Design review of an antibody Fv against a Lactobacillaceae HIRAN domain-containing protein

The starting design was an antibody Fv set against the strands and adjoining loops of a HIRAN domain-containing protein from Lactobacillaceae, with its heavy chain making most of the contact. Every structure and binding outcome described here was computed rather than measured.

Target sequence: MPKLSENDPLALMREPNNEFDEHAISVYTTGGLKLGYLPRSNNLILSRLMDEGNLLFGKTKTFHWDGKRLYLVVKVYMRA

Starting design: VH: EVKLQQSGAELVKPGASVKLSCTASGFTFTNSIYHWVKQRPGQGLEWIGRIIDYNGITKYDPKFQGKATITVDMYSNIAYLRLTSLTSEDTAVYYCGREYIAFDKILWGAGTTVTVSS VL: DIELTQSPSSVPVTLGESVSISCRSSTSGLSGLSTLNFYWFLQRPGQSPQLLIYYASKLASGVSDRFSGSGSGTDFTLRISRVEAGDFGVYYCLQGLRGPQTFGSGTKLEIK

The predicted pose of the binder on its target:
């Protein structure tokens, strides 16, 4: 189980060349651990913002480890 | 191990242009931001601008618009700073910095000295 | 542009002393997310800047816990406990939240 706390900063990484989703945005911890992807249903607007030069990052809101999968809710922020 | 290697010192004449480079190696992420910073002899740090590597979009301090152009070659991991219409005010050390967007952990190069003399 | 004013501009310090350095913003426009885009750097003589603190209070990798950062809104403080020889140089704050990123005016920490 990854070590997470509420409000931990998360990197949002744009993958415009992702074979399966041209709007893909992956989520990483500050230590470089890949946690997964933002949902395809929710990533269109965010990917467009990132592709326009806006700097987005995340923070953990809620998380739950059931022994096999991590369920993570991410707050998204914009910086300069 | 991540490293930033900056190009060598430049001695140039007023009115000329120069292109400085900053090569990143040892990084595992592709989404990064390159910053360029100026420091005149005995002076503080001045932010010039930044570029997002995967889409090439830049932002500049207005003081450097028309003076500085930042570009990146994402495939070679090289960021560039081009300075035009050089004057003695452009004599400085120029630092490149590299960060990941959310981590705000900036790694700096050793700097490139540009000397503008007649 | 957001102007960052550091005080003092220089401070002589004896080894082993503790010292605080202040950075004040010209506008409260940093409130809300100000800590997420506020940094402290040390530039030792003849060297490039070294990141000390990010997000106003988090230590960068490999940085001694003798350094601590605090503050929000318009007022930020860097504290250095038990000053060592390697701590001498110029300290800069940096904001990256609004407009062009801006460095503070600098604080020179020098041996007394």
């Amino acid at each position: 189980m990854p070590k997470l706390s509420e409000n931990d900063p998360l990197a949002l990484m744009r993958e415009p060349n992702n074979e399966f989703d041209e709007h893909a945005i992956s989520v990483y911890t500050t230590g470089g651990l890949k946690l997964g992807y933002l949902p395809r249903s929710n990533n269109l607007i965010l990917s467009r913002l990132m592709d326009e030069g806006n700097l987005l990052f995340g923070k953990t809101k809620t998380f739950h480890w059931d022994g096999k999968r991590l369920y993570l809710v991410v707050k998204v922020y914009m910086r300069a | 191990e991540v490293k930033l290697q900056q190009s060598g010192a430049e001695l140039v004449k007023p009115g000329a242009s120069v292109k400085l480079s900053c090569t990143a190696s040892g990084f595992t992420f592709t989404n990064s931001i390159y910053h360029w910073v100026k420091q005149r002899p005995g002076q503080g740090l001045e932010w010039i601008g930044r570029i997002i590597d995967y889409n090439g979009i830049t932002k500049y301090d207005p003081k450097f618009q028309g003076k500085a152009t930042i570009t990146v070659d994402m495939y070679s991991n090289i960021a560039y700073l081009r300075l035009t219409s050089l004057t003695s005010e452009d004599t400085a050390v120029y630092y490149c910095g590299r960060e990941y967007i959310a981590f705000d952990k900036i790694l700096w190069g050793a700097g490139t000295t540009v000397t503008v003399s007649s | 542009d957001i102007e960052l004013t550091q005080s003092p501009s220089s401070v002589p310090v004896t080894l082993g002393e503790s010292v605080s350095i202040s950075c004040r913003s010209s506008t409260s426009g940093l409130s809300g997310l100000s800590t997420l885009n506020f940094y402290w750097f040390l530039q030792r003589p003849g060297q490039s800047p070294q990141l000390l603190i990010y997000y106003a209070s988090k230590l960068a990798s490999g940085v001694s816990d003798r350094f601590s950062g605090s503050g929000s809104g318009t007022d930020f403080t860097l504290r250095i406990s038990r000053v060592e020889a390697g701590d001498f140089g110029v300290y800069y704050c940096l904001q990256g939240l609004r407009g062009p990123q801006t460095f503070g005016s600098g604080t020179k920490l020098e041996i007394k």

Residues are numbered sequentially along each chain. Heavy-chain F29 lay against target M13, Y28 and G32, and heavy-chain N31 also met M13. Heavy-chain I33, R50, I52 and I57 covered a patch formed by target E52, G53 and L55. In CDR-H3, heavy-chain I101, A102 and F103 spread over target A11, T30, L55 and F57, while heavy-chain E99 and D104 formed salt bridges with target R79. Light-chain L33, L36 and N37 met target Y77, F57 and R79, respectively. Each mutant was made from the best design so far, called the reference, and compared with it.

Heavy-chain I57→N likely made the Fv a much looser binder than the reference. The isoleucine, in CDR-H2, had rested on target E52 and G53, where a helix gives way to a loop. With asparagine, the Fv could not be placed on the target with confidence. The two side chains are similar in size, so the likely cost was the exchange of a nonpolar surface for an amide that needs hydrogen-bond partners. The starting design remained the reference.

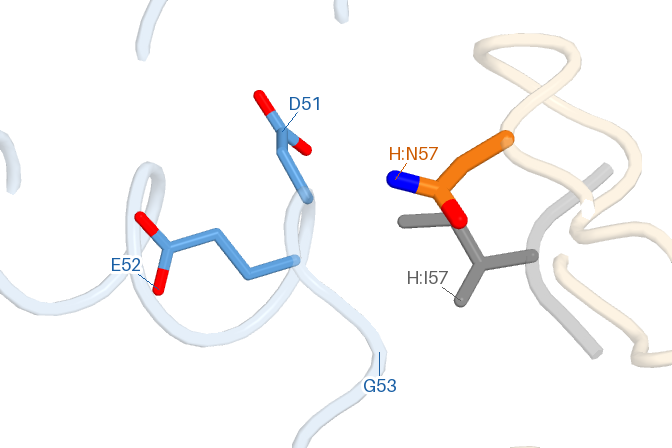
Heavy-chain I57→N, with the old side chain in gray, the new one in orange, and target D51, E52 and G53 in blue. Each close-up shows one of several predicted models, with close polar atoms joined by dashes; some don't hold up in repeat predictions, and the text doesn't count them.

Under heavy-chain N31→L, predicted binding was worse. This CDR-H1 asparagine had touched target M13, whereas the leucine met target A11 in a shifted pose. Heavy-chain R50 and Y54 gained hydrogen bonds to the backbone of target G53 and L12, respectively, but heavy-chain F29 left target M13 and Y28, and heavy-chain I52 left target G53. The new bonds apparently did not repay the lost packing, and the mutation was dropped.

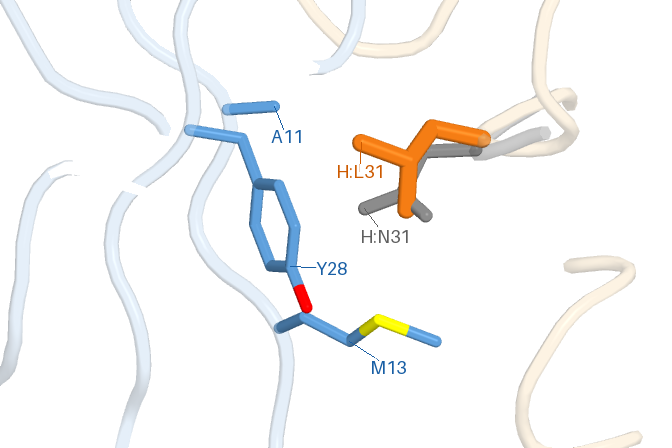
Heavy-chain N31→L near target A11, M13 and Y28, with the old binder laid onto the new pose.

Predicted affinity following heavy-chain F29→S turned out far lower. The CDR-H1 phenylalanine had covered target M13, Y28 and G32, and the mutant had no dependable binding pose. Methionine and tyrosine are good partners for an aromatic ring, and a small polar serine probably could not replace that surface. The reference kept its phenylalanine.

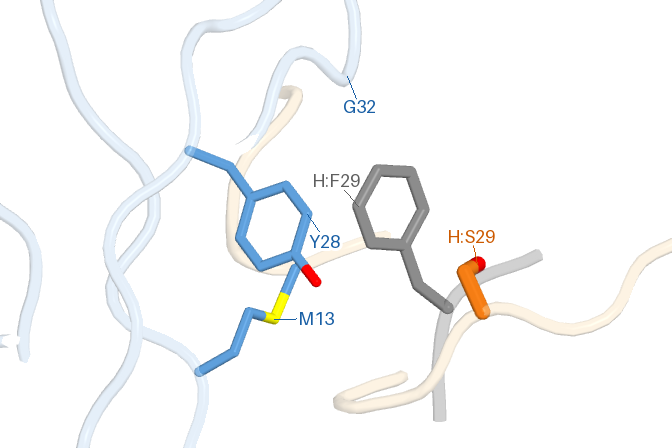
Heavy-chain F29→S near target M13, Y28 and G32, with the mutant laid onto the earlier design's pose.

The combination heavy-chain F29→T / light-chain L36→W / light-chain Y55→I likely loosened binding greatly. It removed the same ring from target M13, Y28 and G32, enlarged the CDR-L1 residue lying on target F57, and replaced a CDR-L2 tyrosine that only grazed target P9. No reliable pose emerged. Losing the phenylalanine could have been enough, given the serine result, but the effects of the three mutations could not be separated. None was kept.

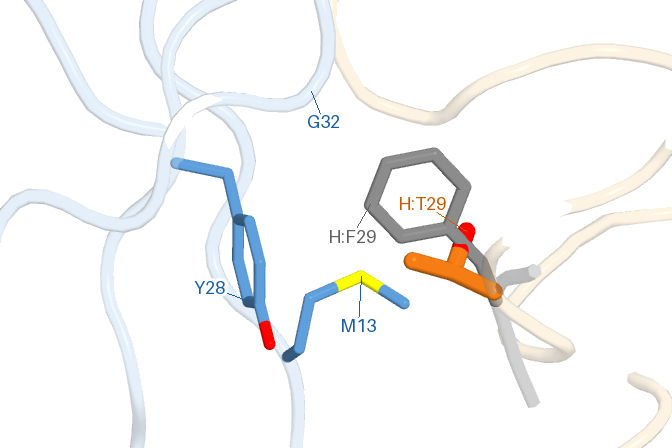
Heavy-chain F29→T beside target M13, Y28 and G32.

With heavy-chain I52→N, modelled binding was far worse. The isoleucine, in CDR-H2, had sat against target G53 and L55, and the mutant's position on the target was uncertain. Glycine and leucine offer no side-chain partner for an amide, so this patch plausibly needed nonpolar cover. The isoleucine stayed.

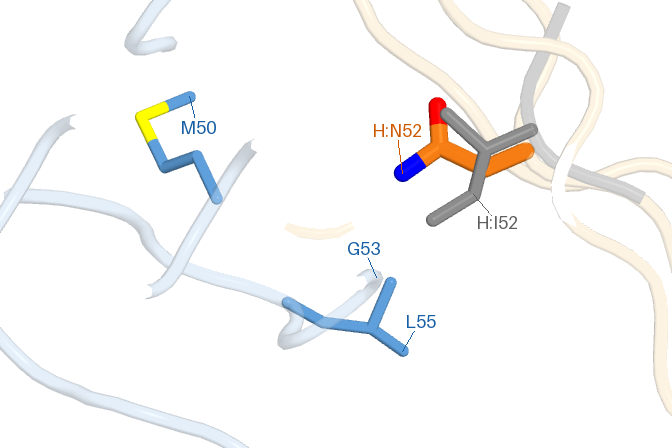
Heavy-chain I52→N beside target M50, G53 and L55.

Computed affinity after heavy-chain K59→L was far lower. This CDR-H2 lysine had only brushed target A80, yet the leucine mutant could not be placed reliably. So slight a contact does not explain the loss. A80 ends the target chain as modelled, so attraction between the lysine and the terminal carboxylate is one untested possibility. The mutation was discarded.

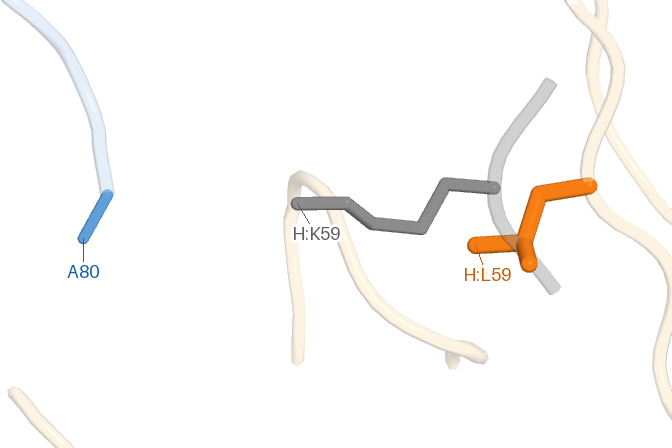
Heavy-chain K59→L beside target A80.

Heavy-chain R50→G likely gave a looser binder than the reference. The CDR-H2 arginine had leaned on target L55, while glycine, with no side chain, made no lasting contact, and the pose moved. Heavy-chain F27, N31 and Y54 picked up target T30, F57 and M50, respectively. However, heavy-chain N31 lost target M13, heavy-chain I57 lost target G53, and the backbone of heavy-chain I101 lost its hydrogen bond to target R79. The arginine seemed to help hold the Fv in register, and it was retained.

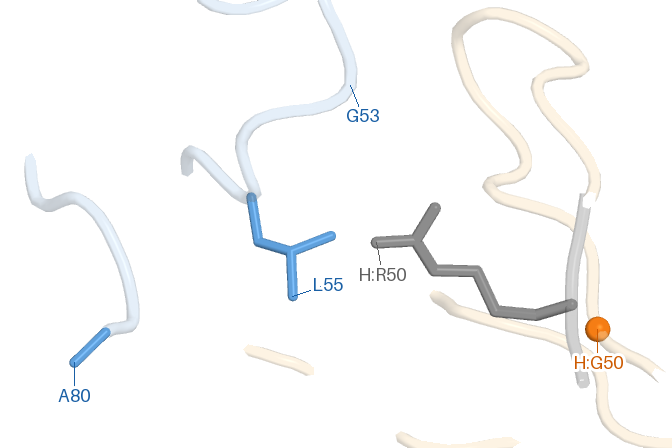
Heavy-chain R50→G beside target G53, L55 and A80.

Under light-chain L33→A, predicted binding was better. Both leucine and alanine at this CDR-L1 position lay against target Y77, so a methyl group was enough to keep the contact. Elsewhere, heavy-chain F29 lost touch with target M13. The smaller side chain may have let the loop settle more comfortably, although the contacts alone do not account for the gain. This mutant became the reference.

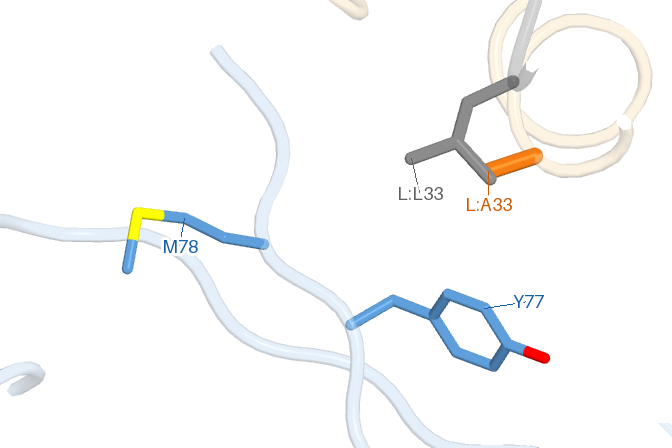
Light-chain L33→A beside target Y77 and M78.

Predicted affinity following heavy-chain I101→L / light-chain L97→A / light-chain Q101→N turned out higher. In the current reference, heavy-chain I101 had only skimmed target A11 and L56, whereas the leucine nestled against target A11, M13 and Y28. Leucine branches farther from the backbone than isoleucine, which may have suited this largely nonpolar strand surface. The two CDR-L3 positions stayed at the margin near target A80, while light-chain L36 gained contact with target Y77 and light-chain N37 with target F57. The heavy-chain change was the most visible, but no mutant isolated it. All three mutations passed into the new reference.

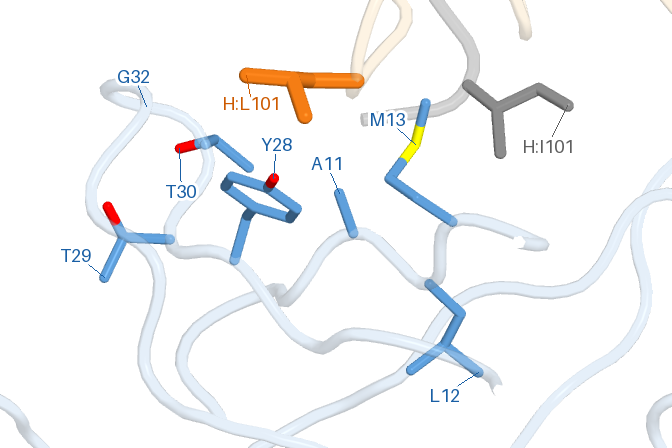
Heavy-chain I101→L among target A11, L12, M13, Y28, T29, T30 and G32.

Heavy-chain R50→I likely made the Fv a far looser binder. In this reference the arginine both lay on target L55 and donated a hydrogen bond to the backbone of target G53. The isoleucine mutant yielded no trustworthy pose. Together with the glycine result, this suggested that the site used arginine's reach and polar tip, which a short nonpolar side chain could not supply. The reference was unchanged.

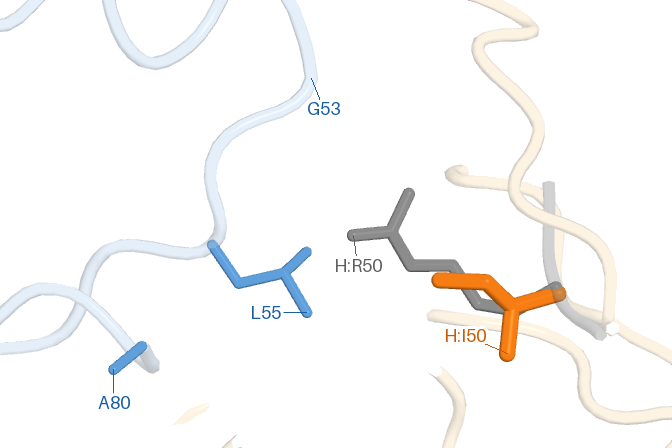
Heavy-chain R50→I beside target G53, L55 and A80.

With heavy-chain Y100→N, computed binding was far worse. The CDR-H3 tyrosine had rested on target M13, and the asparagine found no consistent partner. Heavy-chain F29 returned to target M13, Y28 and G32, but heavy-chain Y54, L101 and A102 lost target P16, Y28 and T30, respectively. The tyrosine ring therefore appeared to support the surrounding loops as well as covering the methionine. The mutation was not carried forward.

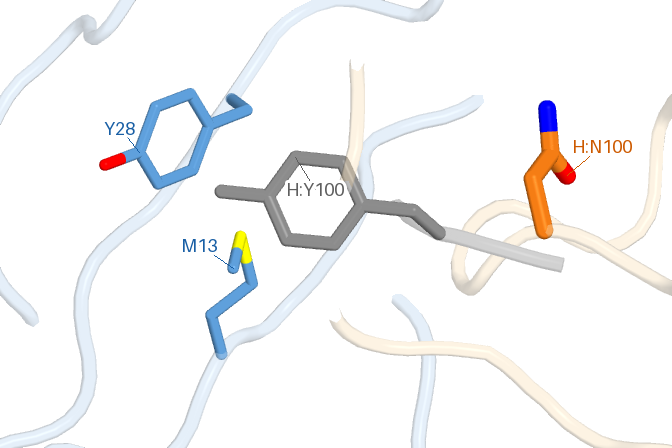
Heavy-chain Y100→N beside target M13 and Y28.

Modelled affinity after light-chain G99→D was far lower. The glycine, in CDR-L3, had made only glancing contact with target A80, and the mutant had no well-defined placement. That contact says little about the cause. The loop may have needed a backbone shape that glycine adopts easily, or the new negative charge may have sat poorly near the target's C-terminus. The glycine was kept.

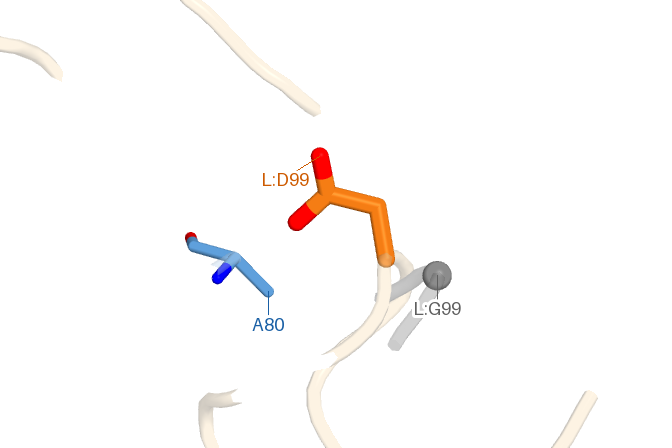
Light-chain G99→D near target A80, with the mutant laid onto the earlier design's pose.

Heavy-chain E99→S likely produced a much looser binder than the reference. The CDR-H3 glutamate had formed a salt bridge with target R79, and without it the binding pose became uncertain. Serine has neither the charge nor the length to pair with the arginine in the same way, which pointed to this bridge as an anchor. The glutamate stayed.

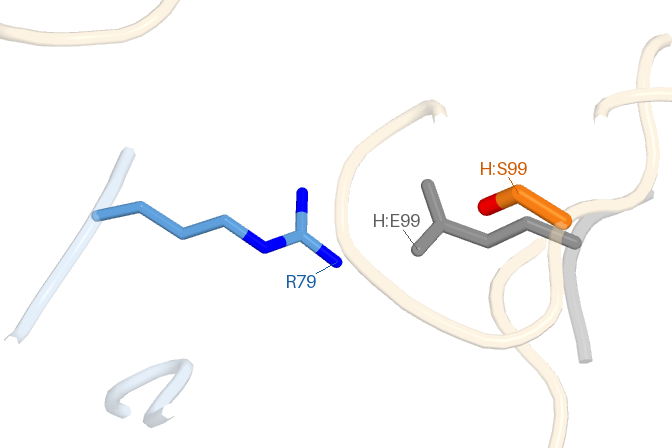
Heavy-chain E99→S near target R79, with the mutant laid onto the earlier design's pose.

Under light-chain Y55→H, binding was predicted to be better. By this stage the CDR-L2 tyrosine sat against target P9. Histidine kept that contact, and heavy-chain L101 additionally reached target T30. Aromatic rings pair well with proline, and the smaller ring may have preserved the pairing while letting CDR-H3 seat more closely. The mutant became the reference.

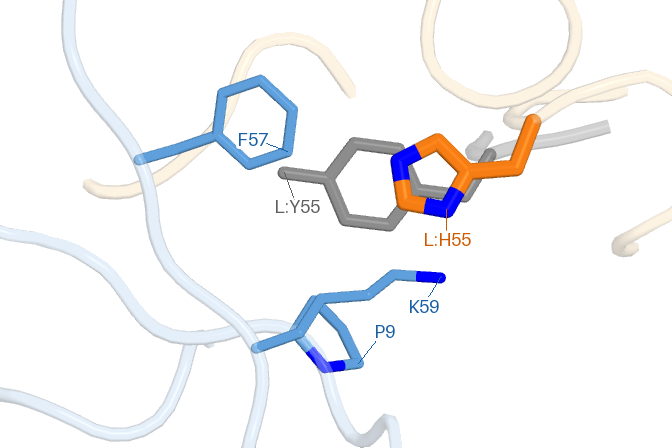
Light-chain Y55→H beside target P9, F57 and K59.

Expected affinity following heavy-chain R50→L / I52→L / A102→V turned out far lower. The arginine and isoleucine had shared target G53 and L55, and the alanine had touched target T30. The mutant could not be positioned with confidence. Leucine cannot make the arginine's hydrogen bond, and the result agreed with the earlier losses at that position, but altered branching at heavy-chain 52 or added bulk at heavy-chain 102 could also have contributed. All three were dropped.

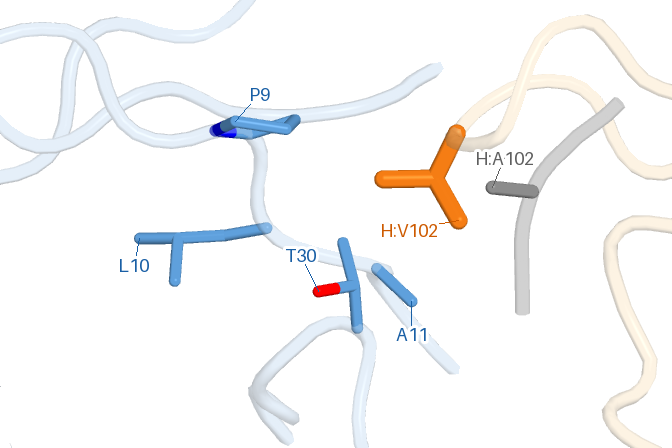
Heavy-chain A102→V beside target P9, L10, A11 and T30.

The best design overall carried heavy-chain I101→L and light-chain L33→A / Y55→H / L97→A / Q101→N. It was predicted to bind far better than the starting design, and its interface was modelled with confidence.

Final design: VH: EVKLQQSGAELVKPGASVKLSCTASGFTFTNSIYHWVKQRPGQGLEWIGRIIDYNGITKYDPKFQGKATITVDMYSNIAYLRLTSLTSEDTAVYYCGREYLAFDKILWGAGTTVTVSS VL: DIELTQSPSSVPVTLGESVSISCRSSTSGLSGASTLNFYWFLQRPGQSPQLLIYHASKLASGVSDRFSGSGSGTDFTLRISRVEAGDFGVYYCLQGARGPNTFGSGTKLEIK

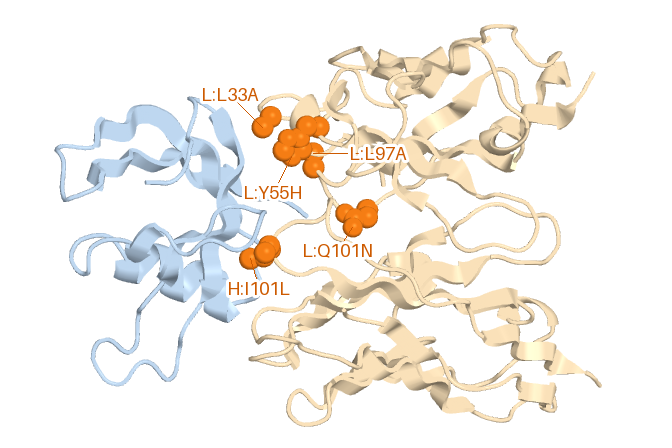
The whole final complex, with the target in pale blue, the binder in pale orange, and the side chains that differ from the start as orange spheres.

For this target, the predictions favored two nonpolar patches backed by specific polar bonds. Around target G53 and L55, they favored isoleucines at heavy-chain 52 and 57, alongside the unvaried heavy-chain I33, with arginine at heavy-chain 50 bonding to the target backbone. Over target A11, M13, Y28 and T30, they favored an aromatic ring at heavy-chain 100 and, as part of a combined change, leucine at heavy-chain 101. Heavy-chain N31 and Y54 extended this contact to target R14 and P16. At the target's C-terminal end, heavy-chain E99 supplied the negative charge for target R79, and light-chain G96 made a backbone hydrogen bond with target A80. Light-chain L36 covered target F57, K59 and Y77, and the smaller alanine and histidine were preferred at light-chain 33 and 55.

The predictions argued against putting small polar residues into either patch, replacing heavy-chain R50 or E99, or placing leucine at heavy-chain 31. They also warned against treating a marginal contact as a free position, since leucine at heavy-chain 59 and aspartate at light-chain 99 were both very costly. Heavy-chain F29 mattered in the starting pose but was not among the final contacts, and whether it could then be spared was not tested.